# What does nucleoid protein MC1 ask of a nanobody?

The target, nucleoid protein MC1: MVREDGKRNFALRDSDGSESSVFSGSTPRQAALKAARRIDDVGESEAAATRYEIQLREKGTDKLHIYEAWAWQSDSPDDKPDWMPGEITEANVAKQGIEHLDEP

The starting nanobody binder: EVQLVESGGGLVQPGGSLRLSCAASGFSDDDYSIIGWVRRAPGKGEELVAYIEDGSGRTWYADSVKGRFTISADISKNTAYLQMNSLRVEDTAVYYCARLIRSDLGKKYSDYWGQGTLVTVSS

Predicted complex (target, then binder):
Amino acid sequence: MVREDGKRNFALRDSDGSESSVFSGSTPRQAALKAARRIDDVGESEAAATRYEIQLREKGTDKLHIYEAWAWQSDSPDDKPDWMPGEITEANVAKQGIEHLDEP
Amino acid sequence: EVQLVESGGGLVQPGGSLRLSCAASGFSDDDYSIIGWVRRAPGKGEELVAYIEDGSGRTWYADSVKGRFTISADISKNTAYLQMNSLRVEDTAVYYCARLIRSDLGKKYSDYWGQGTLVTVSS
């Protein structure tokens, strides 16, 4: 279902079919990045980060958007404002596909 | 239009408490952000007091305030708070709310600042 601001809502779906957190985004990738930022298992670098599969159901549809998601601690950019923390949490995602929720 | 508005400053005795608020408007909920409180005492540079990462809720505190100050955020009100307890004369400063935004589209960082709110701790 499309929101008044043109964004869509995506429900985080667990392996047992239950749904929990709702993430908004103009694209499924934006919603996936929001979910990735909540990952507790933060790697020392992007290369060392553990990749997790996340499934986002586009609310109002039967579409599941499938992403790999990972998060890591990164040094802040050299040109950062003086108040900015020296390290920040970064996240990334990689699209794996779309599936439809039909019972077998 | 992006705005940050601080409030809650004032005159308080040592040992007292104040709660600062930072109300934000015009920010996209798609942007990653860090919300921080920075203070400037007379004749001194800026000191990052505390920050909170949006989404994860991770916090950080300067050693000078650890155990006395608590940063929090109320997403439904788009407002961040700094609870300041056990205030000391050396906490006297103008306190600024700052928000660091990272756009996912360009990995660009931008910071935004409020106008500041004065906290005076004096007997």

The site on MC1 includes a basic patch (Lys7, Lys34, Arg37, Arg38), a largely nonpolar loop (Pro77, Pro81, Trp83, Met84, Pro85) and the strand that follows it (Ile88, Thr89, Glu90). Numbering runs sequentially along each chain, rather than by an antibody scheme.

All structures here are modelled, and their effects on binding are predicted rather than measured. Each candidate edits the running best, which is initially the starting binder.

## Gly55Asn + Ser56Pro

In the binder's CDR2, Gly55 only grazes target Arg38, and Ser56 target Arg37. What do an amide and a rigid ring do here?

Prediction: essentially no change, so the starting binder stays. Asn55 hydrogen-bonds to MC1's Arg38 and Lys34 backbone, and Pro56 rests against Arg38. Binder Asp30, however, loses its salt bridge to Lys34, which may cancel the benefit.

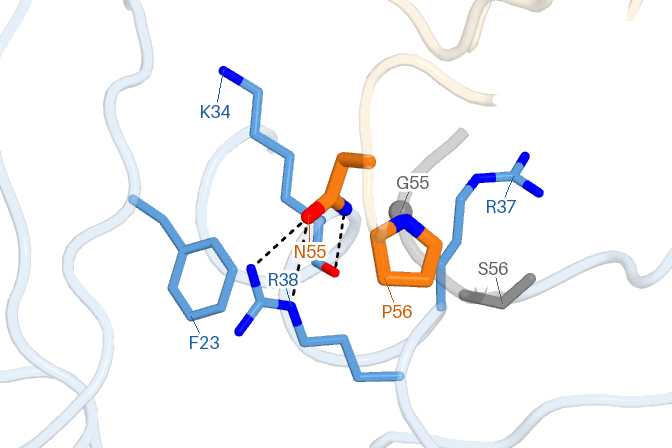
Gly55Asn + Ser56Pro near target Lys34, Arg37 and Arg38, with old side chains gray, new ones orange and target residues blue. Here and below, any dashes link polar atoms that lie close in one sampled model; a bond that most other predictions lack is treated as absent in the text.

## Leu100Ala + Tyr109Phe

In CDR3, Leu100 lies against target Trp83 and Met84, and Tyr109 against target Pro77, Met84 and Ile88. What happens when both are trimmed?

Prediction: a large gain, and both edits are carried forward. Ala100 still touches Trp83, Phe109 keeps the tyrosine's partners, and binder Ile34 now reaches Trp83 too. Less bulk and no hydroxyl may let the nonpolar surfaces settle together, though neither edit can be credited alone.

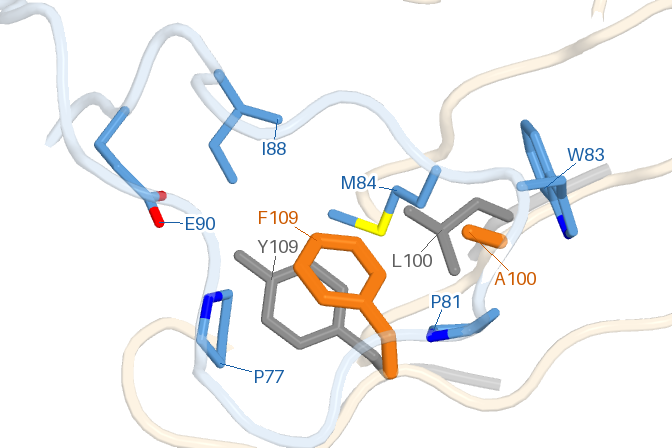
Leu100Ala + Tyr109Phe with target Pro77, Trp83, Met84 and Ile88.

## Asp30Thr + Arg58Trp

CDR1's Asp30 forms salt bridges with MC1's Lys7 and Lys34, hydrogen-bonds to its Ser26 and touches its Gln30. CDR2's Arg58 just brushes target Thr89. How do uncharged replacements fare?

Prediction: a large loss, and the edits are dropped. Neither new residue holds a steady contact. Binder Asp29 takes over Ser26 and Gln30 but gives up Lys34, so weaker charge pairing with the basic patch is a likely cause.

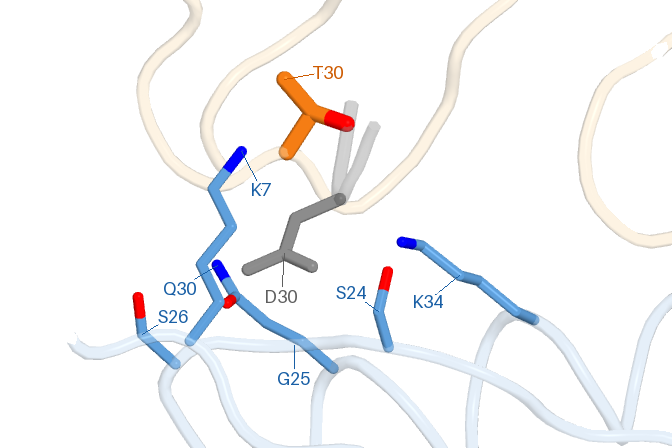
Asp30Thr among target Lys7, Ser26, Gln30 and Lys34.

## Ile34Thr + Ser56Glu

CDR1's Ile34 nestles among target Trp83, Met84, Pro85 and Ile88, while binder Ser56 skims target Arg37. What follows from making both more polar?

Prediction: a loss, leaving the running best in place. The pose shifts, and Glu56 hydrogen-bonds with target Val22 and Arg38, but Thr34 scarcely reaches Trp83 and Met84. The new polar contacts probably cannot repay the lost hydrophobic packing.

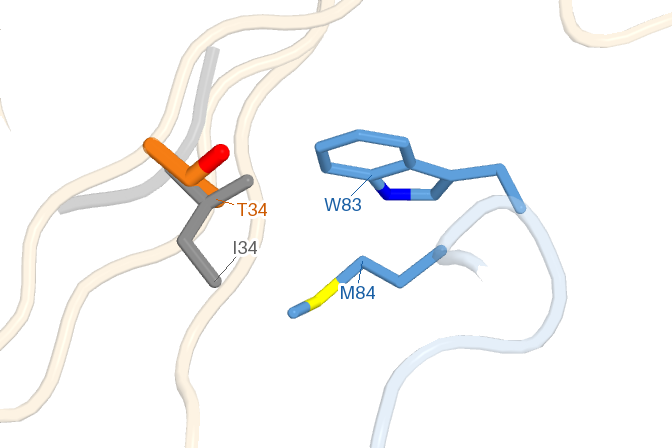
Ile34Thr beside target Trp83 and Met84, with the old binder laid onto the new pose.

## Ile35Asn + Arg99Leu

Ile35 in CDR1 and Arg99 in CDR3 each make only glancing contact with target Trp83. Does their chemistry matter?

Prediction: the loss is large, and neither edit is kept. The binder cannot be placed reliably, so no new contacts explain the result. These residues may support the nanobody's own fold, holding their neighbours in position.

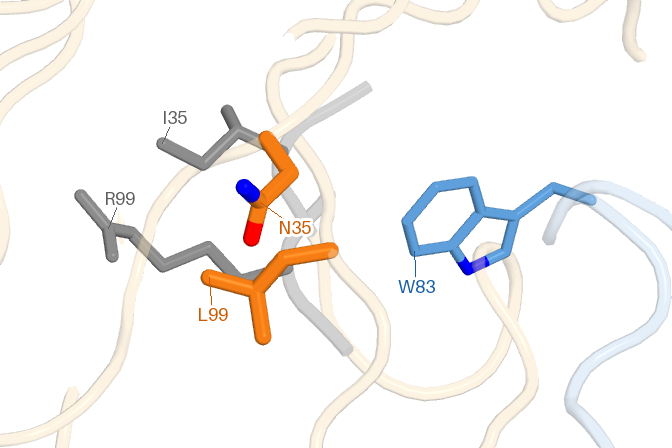
Ile35Asn + Arg99Leu near target Trp83, with the candidate laid onto the earlier pose.

## Ser103His + Lys108Asn

In CDR3, Ser103 lightly touches target Gln30, and Lys108 lies against target Asp79. Where do histidine and asparagine leave the design?

Prediction: about level, and the running best stands. His103 finds no lasting partner, and Asn108 only grazes Asp79. The contacts given up appear to contribute little.

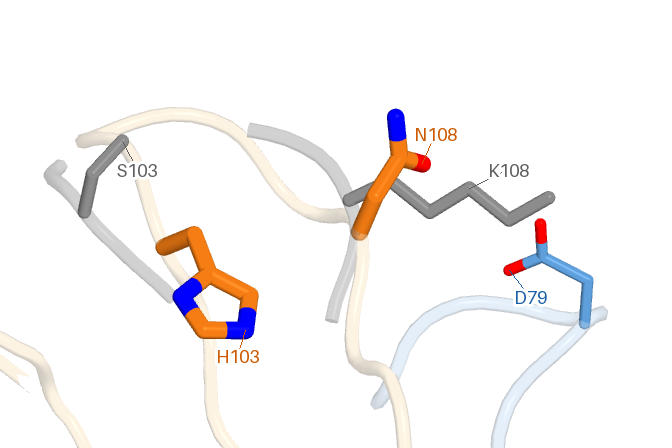
Ser103His + Lys108Asn with target Asp79.

## Arg102Asn + Asp111Phe

CDR3's Arg102 forms a salt bridge with target Glu90, while its Asp111 touches target Pro81 and hydrogen-bonds to target Trp83. What comes of trading these charges for an amide and an aromatic ring?

Prediction: a large loss, so both are discarded. Asn102 hardly reaches Glu90, and Phe111 meets target Pro81 and Met84 without bonding to Trp83. Added nonpolar surface seems a poor substitute for these specific polar pairings.

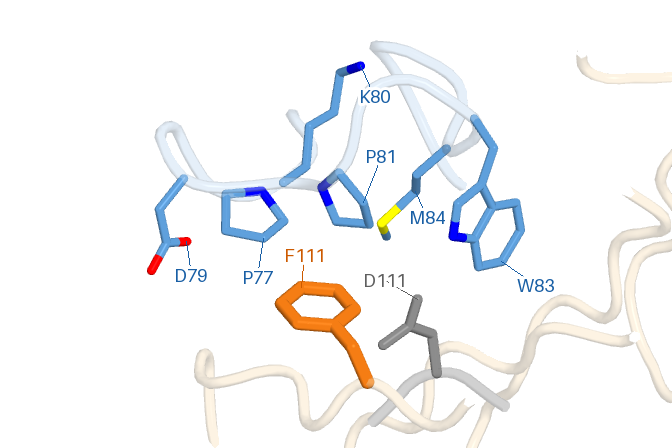
Asp111Phe beside target Pro81, Trp83 and Met84.

## Asp29Tyr + Ser56Asp

Binder Asp29 pairs with target Lys7 and Lys34, whereas binder Ser56 merely brushes target Arg37. What if the negative charge moves from CDR1 to CDR2?

Prediction: this brings a large loss and is not retained. Asp56 forms a salt bridge with target Arg38, but Tyr29 only leans on Lys7, and binder Asp30 loses its own bridge to that lysine. The neighbouring aspartates may work as a unit that an acid elsewhere cannot replace.

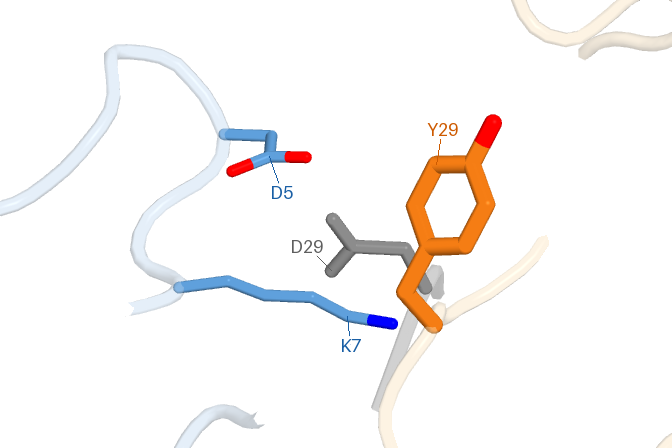
Asp29Tyr near target Asp5 and Lys7, with the old binder laid onto the new pose.

## Gly55Glu + Asp104Glu

Binder Gly55 sits at the fringe of target Arg37 and Arg38, and CDR3's Asp104 has a salt bridge to target Arg29. What does glutamate do at each position?

Prediction: a gain, making this the running best. Glu55 lies along target Lys34 and forms a salt bridge with Arg38, while Glu104 has no steady partner. The contacts point to Glu55, which adds an acid at the basic patch with CDR1 intact, although the edits are not tested apart.

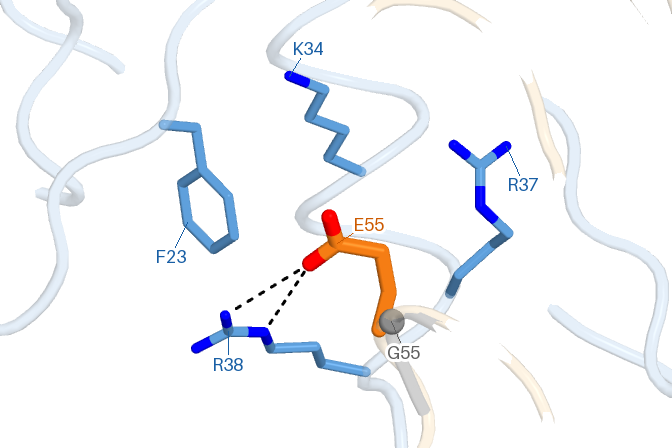
Gly55Glu with target Lys34, Arg37 and Arg38.

## Tyr32Ile + Leu105Gly

CDR1's Tyr32 rests against target Arg37 and hydrogen-bonds to the backbone of target Thr89. CDR3's Leu105 skims target Trp72, Glu90, Ala91 and Asn92. How do smaller residues fare?

Prediction: a loss, and the pair is set aside. Ile32 keeps the Arg37 contact but has no hydroxyl to offer Thr89, and Gly105 holds no contact. The missing hydrogen bond is a plausible cause, though glycine may also loosen CDR3.

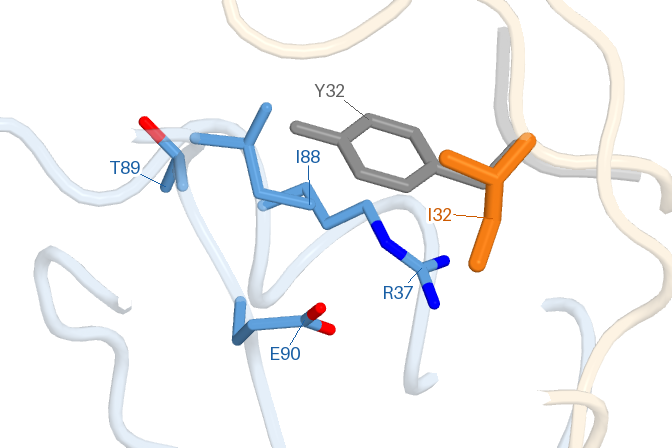
Tyr32Ile near target Arg37, Ile88 and Thr89.

## Tyr32Val + Ile101Thr

Binder Tyr32 still spans target Arg37 and Thr89, while CDR3's Ile101 has no regular partner on MC1. What do valine and threonine change?

Prediction: another loss, so tyrosine stays. Val32 touches Arg37 without bonding to Thr89, Thr101 remains unengaged, and binder Asp30 lets go of target Ser26 and Gln30. Both candidates lacking Tyr32 fall behind, suggesting that its reach and hydroxyl matter.

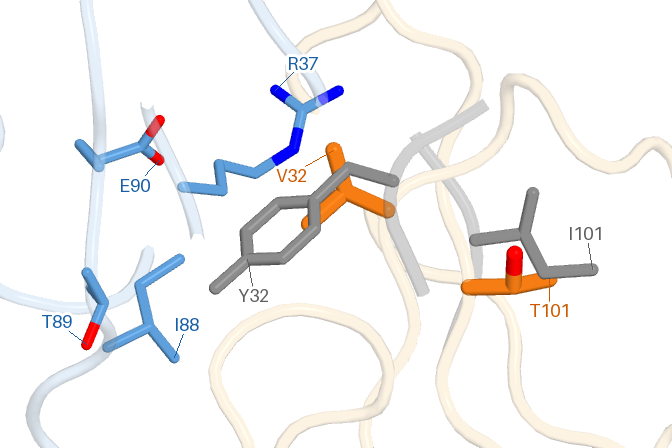
Tyr32Val + Ile101Thr with target Arg37, Thr89 and Glu90.

## Ser56Thr + Arg58Glu

Binder Ser56 grazes target Arg37 and Arg38. Binder Arg58 now touches MC1's Val42 and hydrogen-bonds to its Thr89 and Ile39 backbone. What results from an added methyl group and a reversed charge?

Prediction: a large loss, and the running best is unchanged. No dependable pose emerges, leaving the cause uncertain. Glutamate cannot donate arginine's hydrogen bonds and may be repelled within an already acidic CDR2.

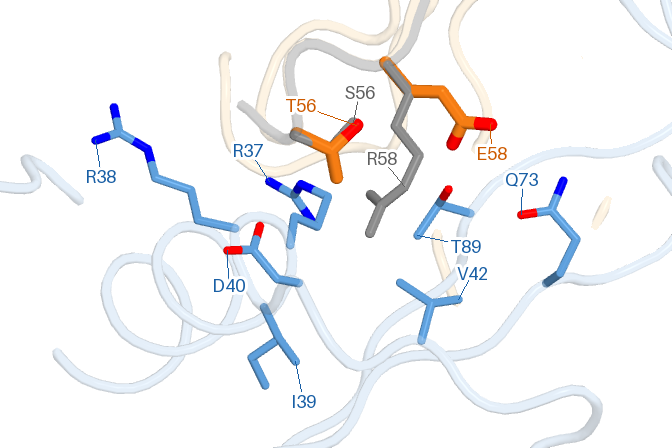
Ser56Thr + Arg58Glu near target Arg38, Ile39, Val42 and Thr89, with the candidate laid onto the earlier pose.

## Ser28Asn + Asp54Glu

CDR1's Ser28 makes no steady contact, and CDR2's Asp54 just reaches target Arg37. Does lengthening them make a difference?

Prediction: a gain, and both edits join the running best. Asn28 hydrogen-bonds to target Lys7, while Glu54 has no consistent partner. Binder Tyr32, Ile34 and Glu55 add packing against target Thr89, Met84 and Arg37, respectively, so the benefit may combine the new bond with a closer fit.

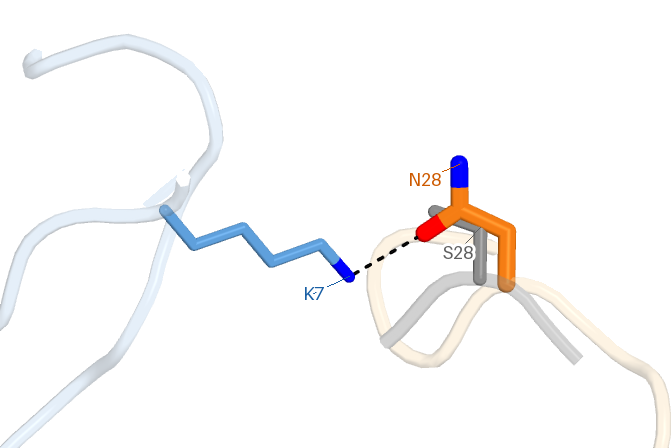
Ser28Asn beside target Lys7.

## Arg102Asn + Phe109Met

Binder Arg102 pairs with target Glu90 but sits near the like charge of target Arg37. Binder Phe109 contacts target Pro77, Pro81, Met84 and Ile88. How do a neutral amide and a flexible chain compare?

Prediction: they give a large loss and are dropped. Asn102 has no lasting contact, and Met109 retains only Pro77 and Met84. Both candidates carrying Arg102Asn fare badly, which suggests the Glu90 bridge outweighs the nearby repulsion, though thinner packing may share the blame.

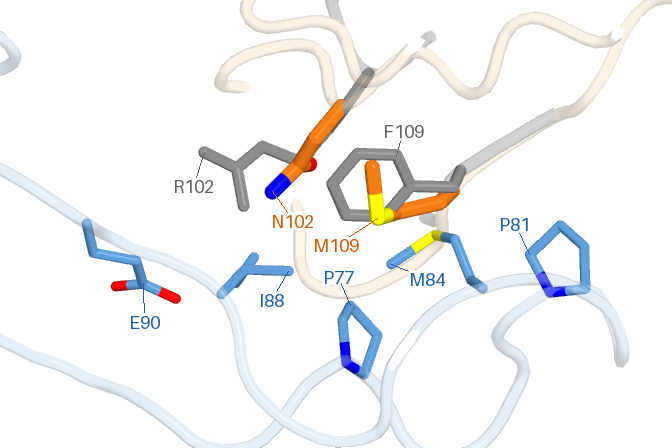
Arg102Asn + Phe109Met with target Pro77, Pro81, Met84, Ile88 and Glu90.

## Asn28Asp + Lys108Ala

Binder Asn28 hydrogen-bonds to target Lys7, and binder Lys108 now has a salt bridge to target Asp79. What if the first acquires a charge and the second sheds one?

Prediction: no appreciable change, so the running best holds. Asp28 forms a salt bridge with Lys7, while Ala108 scarcely meets Asp79. One bridge may offset the other, or both may matter little.

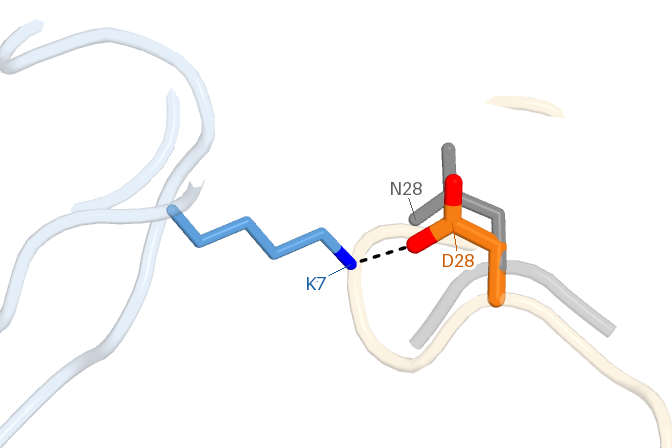
Asn28Asp beside target Lys7.

## Tyr51Arg + Glu104Arg

CDR2's Tyr51 lies against target Pro85, and CDR3's Glu104 against target Gln30. How does MC1 receive arginine at both?

Prediction: a loss, and neither is carried forward. Each arginine keeps its predecessor's partner, so the contacts do not explain the result. Extra positive charge may be unwelcome near MC1's basic residues.

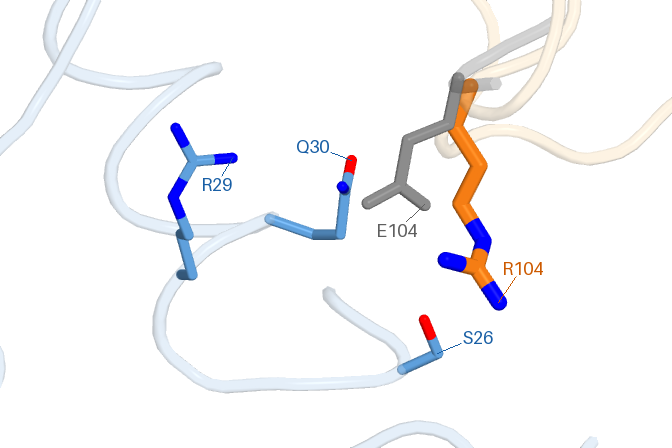
Glu104Arg near target Ser26, Arg29 and Gln30.

## Asn28Tyr + Ala100Trp

Binder Asn28 bonds to target Lys7, and binder Ala100 touches target Trp83 and Met84. What do large aromatic side chains bring?

Prediction: a large loss, and the edits are discarded. Trp100 spreads across the target loop, adding Pro77, Lys80 and Pro81, but Tyr28 only brushes Lys7. Binder Asp29 loses its bridge to Lys7, and binder Asp30 its bonds to target Ser26. Bulk at either position may unseat CDR1, despite the broader contact elsewhere.

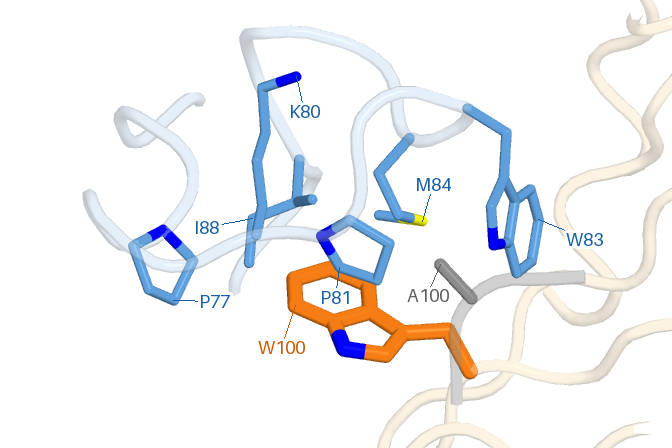
Ala100Trp among target Pro77, Lys80, Pro81, Trp83 and Met84.

## Ser28Asn + Asp54Glu + Gly55Glu + Leu100Ala + Asp104Glu + Tyr109Phe

The best design overall combines these edits, with a confidently modelled interface and a large predicted gain over the start.

Its sequence: EVQLVESGGGLVQPGGSLRLSCAASGFNDDDYSIIGWVRRAPGKGEELVAYIEEESGRTWYADSVKGRFTISADISKNTAYLQMNSLRVEDTAVYYCARAIRSELGKKFSDYWGQGTLVTVSS

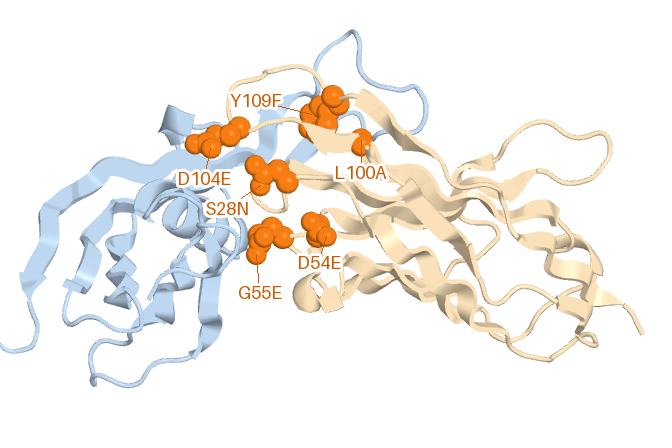
The whole final complex, with MC1 pale blue, the binder pale orange and side chains that differ from the start as orange spheres.

## What does MC1 want from a binder?

At the basic patch, the predictions favor well-placed acids: binder Asp29 and Asp30 at target Lys7, Asp30 also at target Lys34, and binder Glu55 at target Arg38. Binder position 28 appears to accept asparagine or aspartate.

Around target Trp83, Met84 and Ile88, they favor a snug hydrophobic surface built from binder Ile34, a small Ala100 and an aromatic Phe109, with the binder's framework Leu48 and Trp113 also against Trp83. They also favor keeping specific polar links: binder Tyr32 to the target Thr89 backbone, binder Arg102 to target Glu90, and binder Asp111 to target Trp83.

Because the edits come in pairs, individual roles remain inferences. Still, the predictions weigh against removing the binder's Asp29 or Asp30, crowding position 100, making position 34 polar or adding arginines at 51 and 104. They also counsel care with binder Ile35, Arg58 and Arg99, since a residue that makes little contact is not necessarily free to change.